Interviewer: The target is a PRC-barrel domain-containing protein from Bacillota, possibly just one domain of it: MIRYKQLITLNLIDKETKEAIGKILDVIYSPDIKKIDYIIIKNNNLIKNKAPIPYRHINFLNSNQALYLEDMEVLQEKLDEEIKNKFKIIDKEIRLEDGECVGYVKDIVINKEDGTIGGFIITEGLFEDLMKGRNYIPLLKNTLIKEDGIYMPYIN

The starting design is an 87-residue minibinder: SKKEKREKAMKKIKNVLEFFYSEGQQYIVSYLLFLFYQSVKKGVSVEIIAKVFEKAKEEYKKNGPLKDEDAALKLAKKLLKLIKKLQ

Predicted structure:
């Protein structure tokens, strides 16, 4: 497992040479928002170049570094791609089915192996009063992730 | 005395949530949290919620760990039915 906020601190390095390629800046989610499809990197050599890299093309090496698993020719093609997806989960409201806010997304817990979202770290709101300091909620089967918030399952 | 009863009920609710968390039962912790807020919003007293949550702990100790999310949701639905009966 890795936290989103830790993921965006990692340096991407060449598998063969171990030279720095760039820094992970953000992610692009799958259309159903159940996993990460791409990471967004900033190339060290070109300040304005950002690229979406398929999540399957990286592997985690240590607390500060991830390896790029493909040939650099593949990476060079990605560096020229335009980034269009800006969907964001951090800071979204956690809501009951009627829209009442019970917390906010502070961080995301991600499965390292396949990029699936395991769940959310929640902060602020009424939710924290019951479970102070223990604020993880797994991604539940009937959770709805929308532009205006993340709606928790209603128990009926 | 009324304040003391409410505080004791809230402590019981928190203790049950902490129990399931310490058992690694993250699904039932989540469903109990939402059941709590859902029930309070409908005007259910925290004393009733505490009583129902303590029964969930007793059932868990008797029947063993909940093996998946579906088992946790099934328990939460059972607790909702009990809340409605005690209202």
């Amino acid at each position: 497992m890795i936290r989103y906020k830790q993921l965006i601190t990692l340096n991407l390095i060449d598998k063969e040479t171990k030279e720095a390629i760039g820094k992970i800046l953000d992610v692009i989610y799958s259309p159903d928002i159940k996993k990460i499809d791409y990471i967004i990197i900033k190339n060290n050599n070109l300040i304005k170049n950002k690229a979406p890299i398929p999540y399957r093309h990286i592997n985690f090496l240590n607390s500060n570094q991830a390896l790029y698993l493909e040939d650099m020719e593949v990476l060079q093609e990605k560096l020229d791609e335009e980034i269009k997806n800006k969907f964001k989960i951090i800071d979204k409201e956690i809501r009951l089915e009627d829209g009442e806010c019970v917390g906010y997304v502070k961080d995301i817990v991600i499965n390292k192996e396949d990029g699936t979202i395991g769940g959310f770290i929640i902060t602020e709101g009424l939710f924290e009063d019951l479970m102070k300091g223990r604020n993880y909620i797994p991604l539940l089967k009937n959770t709805l992730i929308k532009e205006d918030g993340i709606y928790m399952p209603y128990i009926n | 005395s009324k304040k003391e009863k409410r505080e004791k009920a809230m402590k019981k609710i928190k203790n049950v949530l902490e129990f399931f968390y310490s058992e690694g039962q993250q699904y039932i912790v989540s469903y109990l949290l939402f059941l709590f807020y859902q029930s309070v919003k409908k005007g259910v007293s925290v004393e009733i919620i505490a009583k129902v949550f303590e029964k969930a702990k007793e059932e868990y100790k008797k029947n063993g760990p909940l093996k998946d999310e579906d088992a946790a949701l099934k328990l939460a639905k059972k607790l909702l039915k009990l809340i409605k009966k005690l209202q």

How does it sit?

Designer: All structures and binding outcomes here are computed, not measured. The binder's helix 2 lies across target L130, M131, P138, L140 and I155. Helix 1 also meets target L130 and M131, plus R134, while helix 4 reaches target K141 and I155. Every residue we mention numbered above 87 is the target's, and the rest are the binder's.

Interviewer: Each round alters the best design so far, the template. With K14V, would you expect a stronger or weaker binder?

Designer: Neither; predicted binding is comparable. K14 in helix 1 rests against target L130, which valine only grazes, so that contact seems dispensable. The template stays.

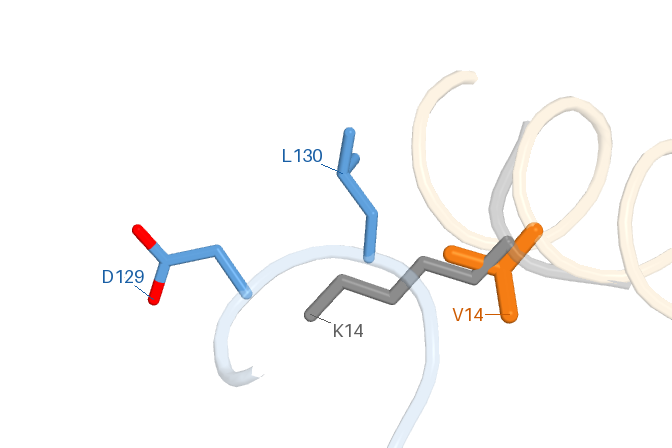
K14V near target D129 and L130, with the old side chain gray, the new one orange and target residues blue. Only one of the repeated predictions is pictured each time, with dashes for its possible hydrogen bonds; only those that persist from model to model count as bonds in the text.

Interviewer: Could Y21F cost the binder some grip?

Designer: No, the modelled grip stays as before, and so does the template. Both rings lie against target M131 and R134 from helix 1, suggesting that the hydroxyl adds little in this design.

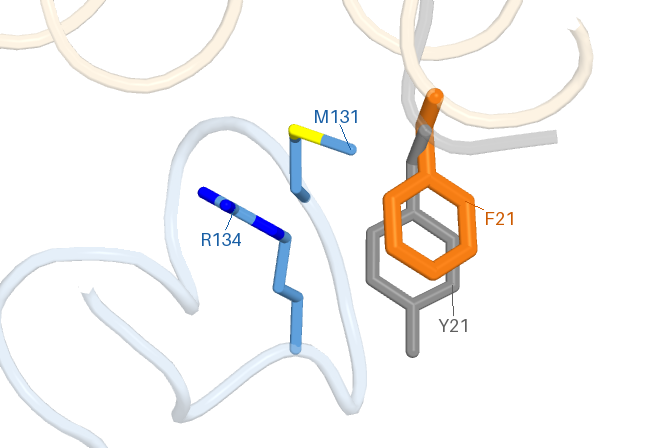
Y21F beside target M131 and R134.

Interviewer: How does S22D with S30A fare?

Designer: It fares better in the prediction and becomes the template. In helix 1, S22 has no lasting contact, whereas aspartate forms a salt bridge with target R134. In helix 2, alanine keeps serine's contact with target L140 and adds I137 and P138, a nonpolar setting that suits a methyl group. Either replacement could account for the gain.

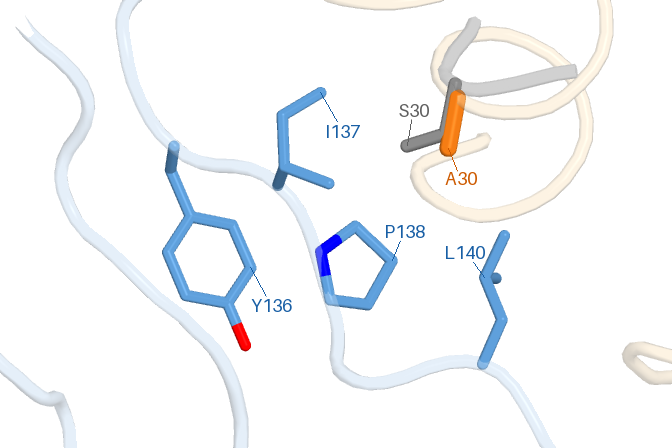
S30A among target Y136, I137, P138 and L140.

Interviewer: Does L33K with E69K bring stronger binding?

Designer: No, predicted binding weakens greatly, so neither is kept. Lysine at 33 in helix 2 meets the same target F127, L130 and M131 as leucine, probably burying a charge. In helix 4, K69 trades glutamate's hydrogen bond to the target K141 backbone for one to the L139 backbone, and brings like charges together. The D22 salt bridge also disappears.

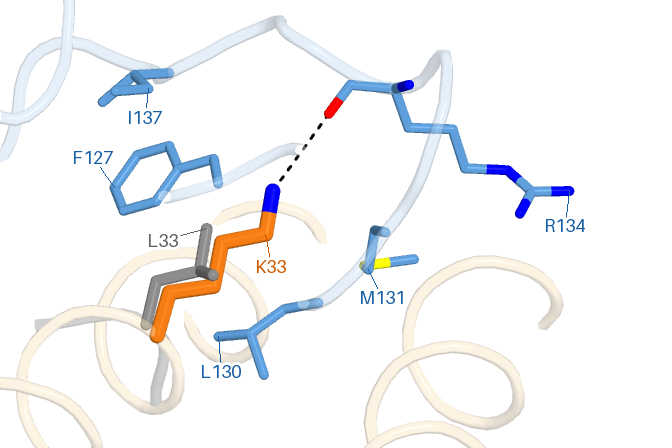
L33K with target F127, L130, M131, R134 and I137.

Interviewer: How should F34V rank against the template?

Designer: Above it in predicted binding, so valine carries forward. This helix 2 position shifts from target I137, L140 and M152 to L96, M152 and Y154, and binder Y37 regains contact with target F127. A smaller hydrophobic group may let the helix settle better.

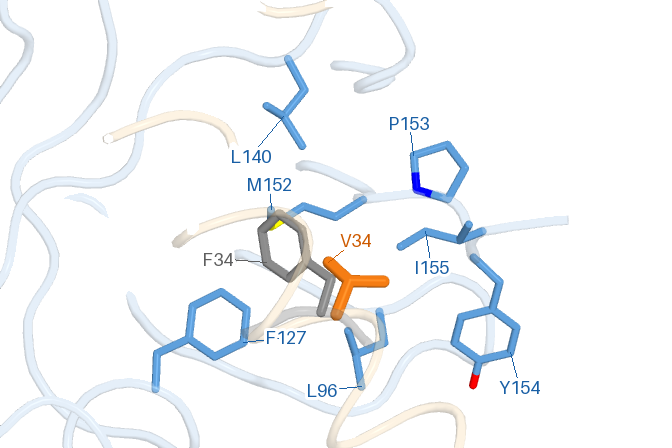
F34V near target L96, F127, L140, M152 and Y154.

Interviewer: Would V34W with L80Q make a stronger or weaker binder?

Designer: Weaker, by prediction, and the template stands. Tryptophan reaches target I94, V102 and P153 but gives up L96 and Y154, while binder Y21 loses a hydrogen bond to the target Y136 backbone. In helix 4, glutamine keeps leucine's contacts with target I155 and N156. Bulk at 34 or polarity at 80 could be responsible.

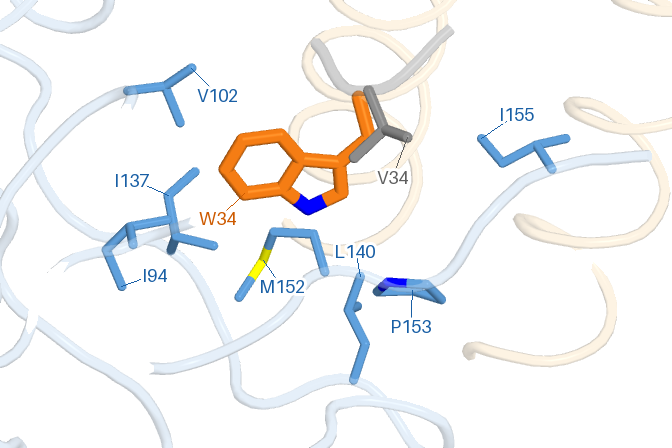
V34W near target I94, V102, M152 and P153.

Interviewer: Could E18A with V34I loosen the grip?

Designer: No, the computed grip tightens, and both enter the template. Alanine in helix 1 gives up salt bridges to target K132 and R134. Isoleucine keeps target M152 and exchanges L96 and Y154 for P153 and I155. It may fill the space better than valine, though this round cannot separate the two replacements.

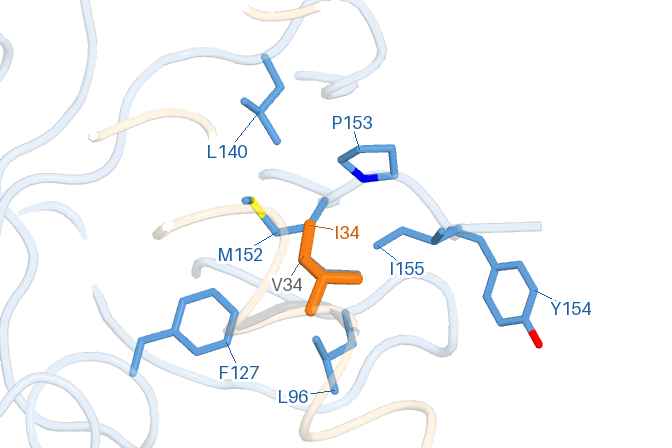
V34I near target L96, M152, P153, Y154 and I155.

Interviewer: How does Q26I with E69R fare?

Designer: It is predicted to fare worse and is set aside. Isoleucine in helix 2 touches target Y136 and P138, as glutamine does. Arginine stays against target L140 and K141, but its backbone hydrogen bond goes to L139 instead of K141. I suspect the positive charge beside that lysine, without excluding Q26I.

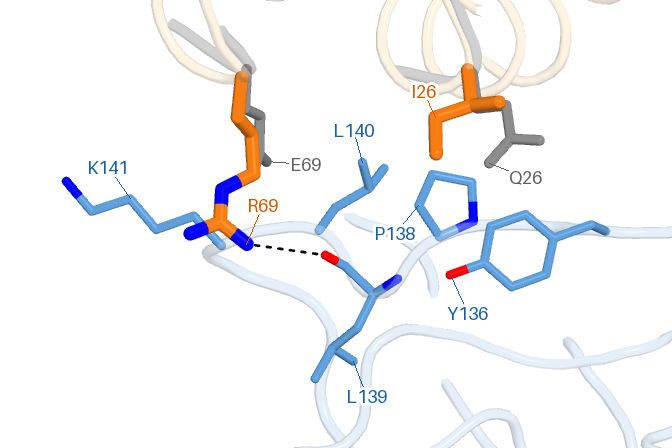
E69R and Q26I with target Y136, P138, L139, L140 and K141.

Interviewer: Does E69A alone strengthen binding?

Designer: No, modelled binding weakens, so E69 stays. Alanine loses the contacts with target L140 and K141, including the backbone hydrogen bond. Since no positive charge is introduced, the glutamate itself appears to contribute.

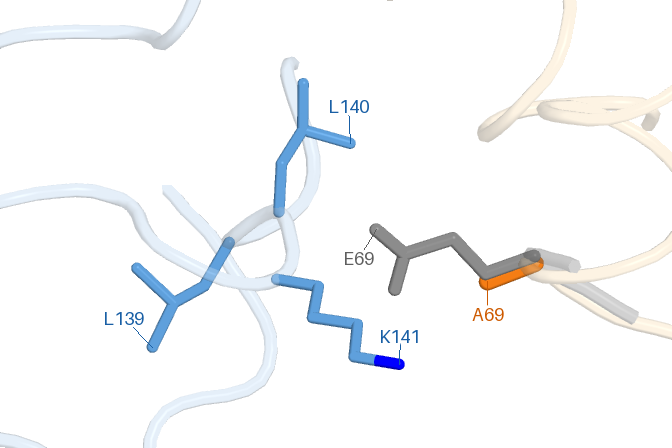
E69A beside target L139, L140 and K141.

Interviewer: Where does L35V rank?

Designer: Level with the template in predicted binding, and it is not adopted. Both side chains merely brush target I155 from helix 2, so there is probably little to lose.

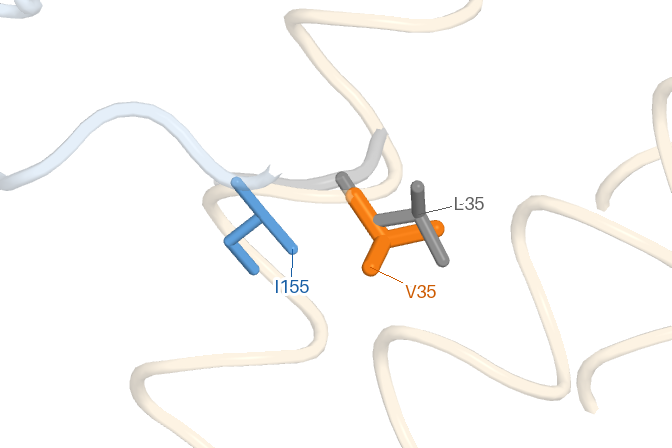
L35V beside target I155.

Interviewer: With Q26Y, would you call the binder stronger or weaker?

Designer: Neither; computed binding is comparable, and Q26 remains. Tyrosine meets the same target Y136 and P138, and its ring finds no new partner.

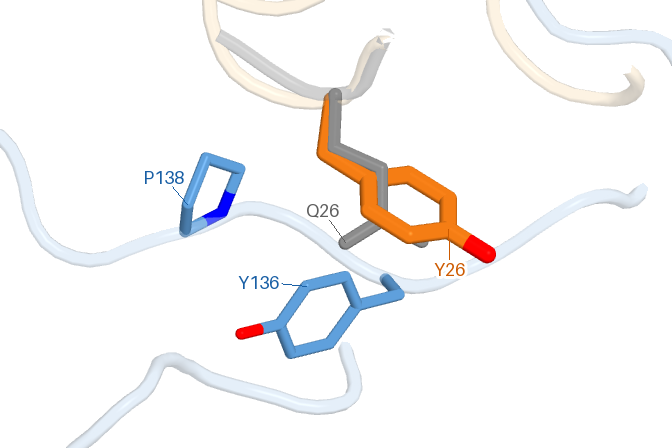
Q26Y against target Y136 and P138.

Interviewer: Could A30Q with L33I cost some grip?

Designer: Yes, the predicted grip loosens, and both are dropped. Glutamine adds target I137 to alanine's P138 and L140, but may crowd that nonpolar patch. Isoleucine retains leucine's partners, yet branches closer to the backbone, and nearby binder Y37 loses target F127. Either could be the cause.

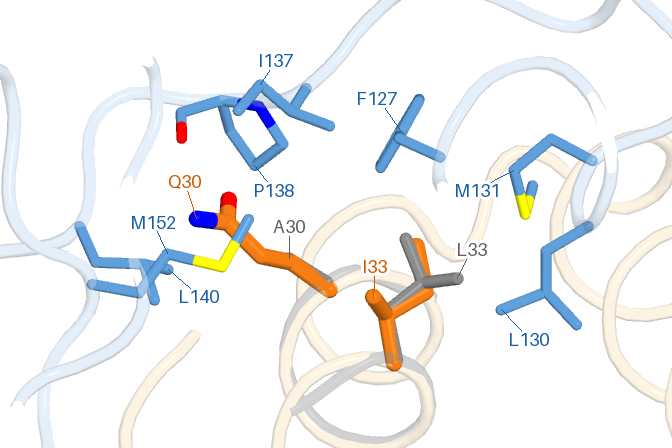
L33I and A30Q with target F127, L130, M131, I137, P138 and L140.

Interviewer: How does N15Q with I34F fare?

Designer: Worse in the prediction, so the template holds. Glutamine in helix 1 loses asparagine's hydrogen bond to target K132. Phenylalanine gains target F127 and L140 but leaves I155. That agrees with the earlier preference for valine over phenylalanine, although the lost bond may matter too.

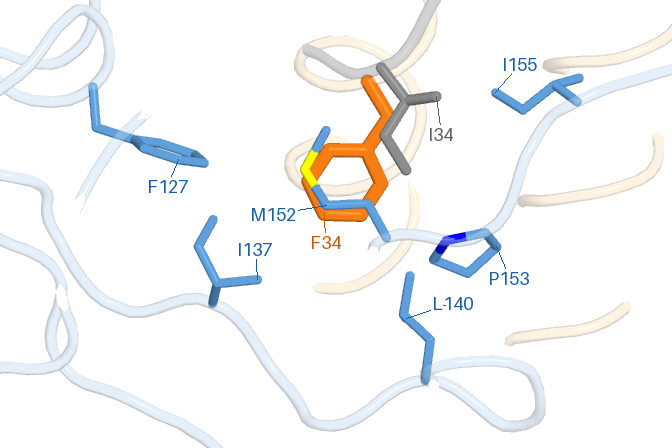
I34F near target F127, L140, M152, P153 and I155.

Interviewer: Does D70A bring stronger binding?

Designer: No; expected binding matches the template, which keeps D70. Alanine removes a salt bridge from helix 4 to target K141 at no evident cost. Unlike its neighbor E69, this acid seems optional.

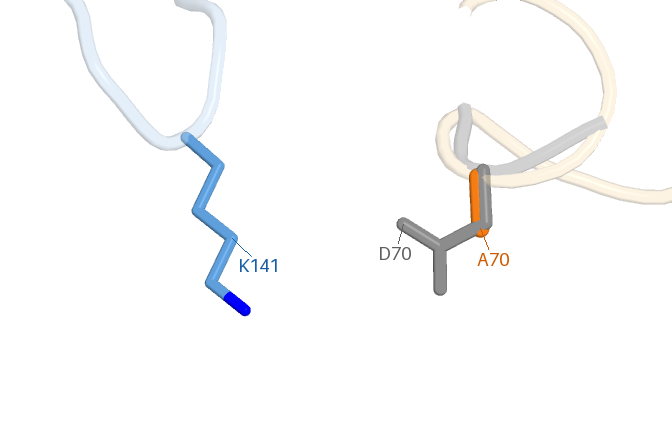
D70A beside target K141.

Interviewer: How should Y21Q with Q38Y be ranked?

Designer: Far below the template in predicted binding, so neither is kept. Y21 lies against target M131, R134 and Y136 and bonds to the Y136 backbone, whereas glutamine makes no lasting contact. Q38 in helix 2 meets target Y154 and I155 and bonds to the I155 backbone, while tyrosine ends up at F127 and M131. The binder sits differently altogether, perhaps because two anchors go at once.

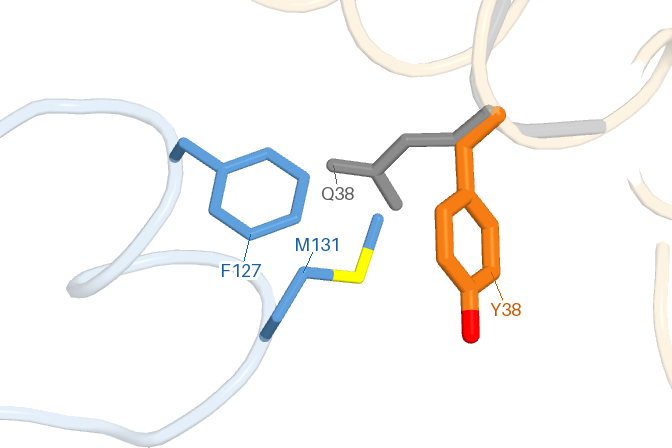
Q38Y near target F127 and M131, with the old binder laid onto the new pose.

Interviewer: Would I34V with E69Y be stronger or weaker?

Designer: Weaker, as modelled, and the template is unchanged. Valine exchanges target P153 and I155 for Y154. Tyrosine still touches target L140 and K141 but lacks glutamate's charge and backbone hydrogen bond. Both replacements may contribute.

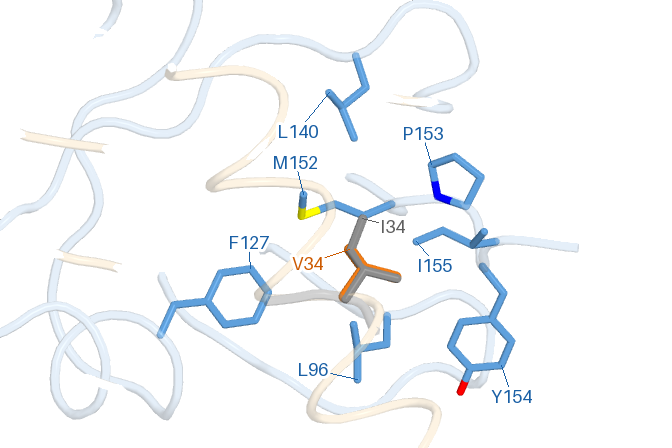
I34V near target M152, P153, Y154 and I155.

Interviewer: Which design is best overall?

Designer: The one carrying E18A, S22D, S30A and F34I, predicted to bind far better than the start, with a confidently modelled interface: SKKEKREKAMKKIKNVLAFFYDEGQQYIVAYLLILFYQSVKKGVSVEIIAKVFEKAKEEYKKNGPLKDEDAALKLAKKLLKLIKKLQ

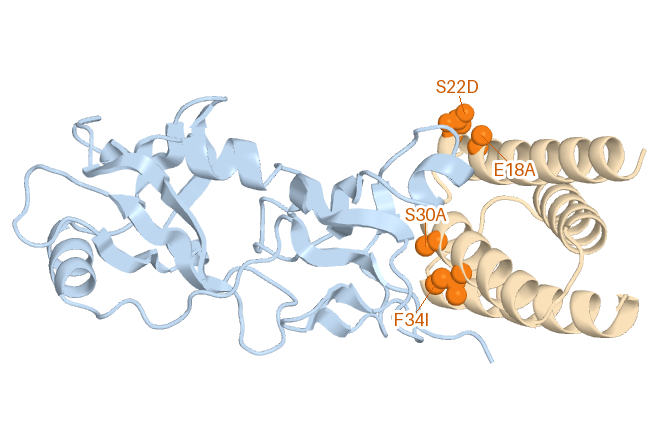
The final complex, with the target pale blue, the binder pale orange and side chains that differ from the start as orange spheres.

Interviewer: What does this target want from a binder?

Designer: The predictions favor a compact hydrophobic face on helix 2: small A30 against target P138 and L140, L33 against F127, L130 and M131, and a branched aliphatic residue at 34, isoleucine in the best design, against M152. Binder Y37 extends that face, though it is never varied.

Around it, they favor side chains that hydrogen-bond to the target backbone: E69 to K141 and, on evidence from a paired replacement, Q38 to I155 and Y21 to Y136, although phenylalanine serves equally at 21 early on. An acid at 22 near target R134 may help. Positions 14, 26, 35 and 70 tolerate the single replacements tried.

The predictions discourage removing E69 or placing an aromatic ring at 34. Less certainly, because these come in pairs, they disfavor charge at 33, a long polar side chain at 30, and giving up Y21 and Q38 together.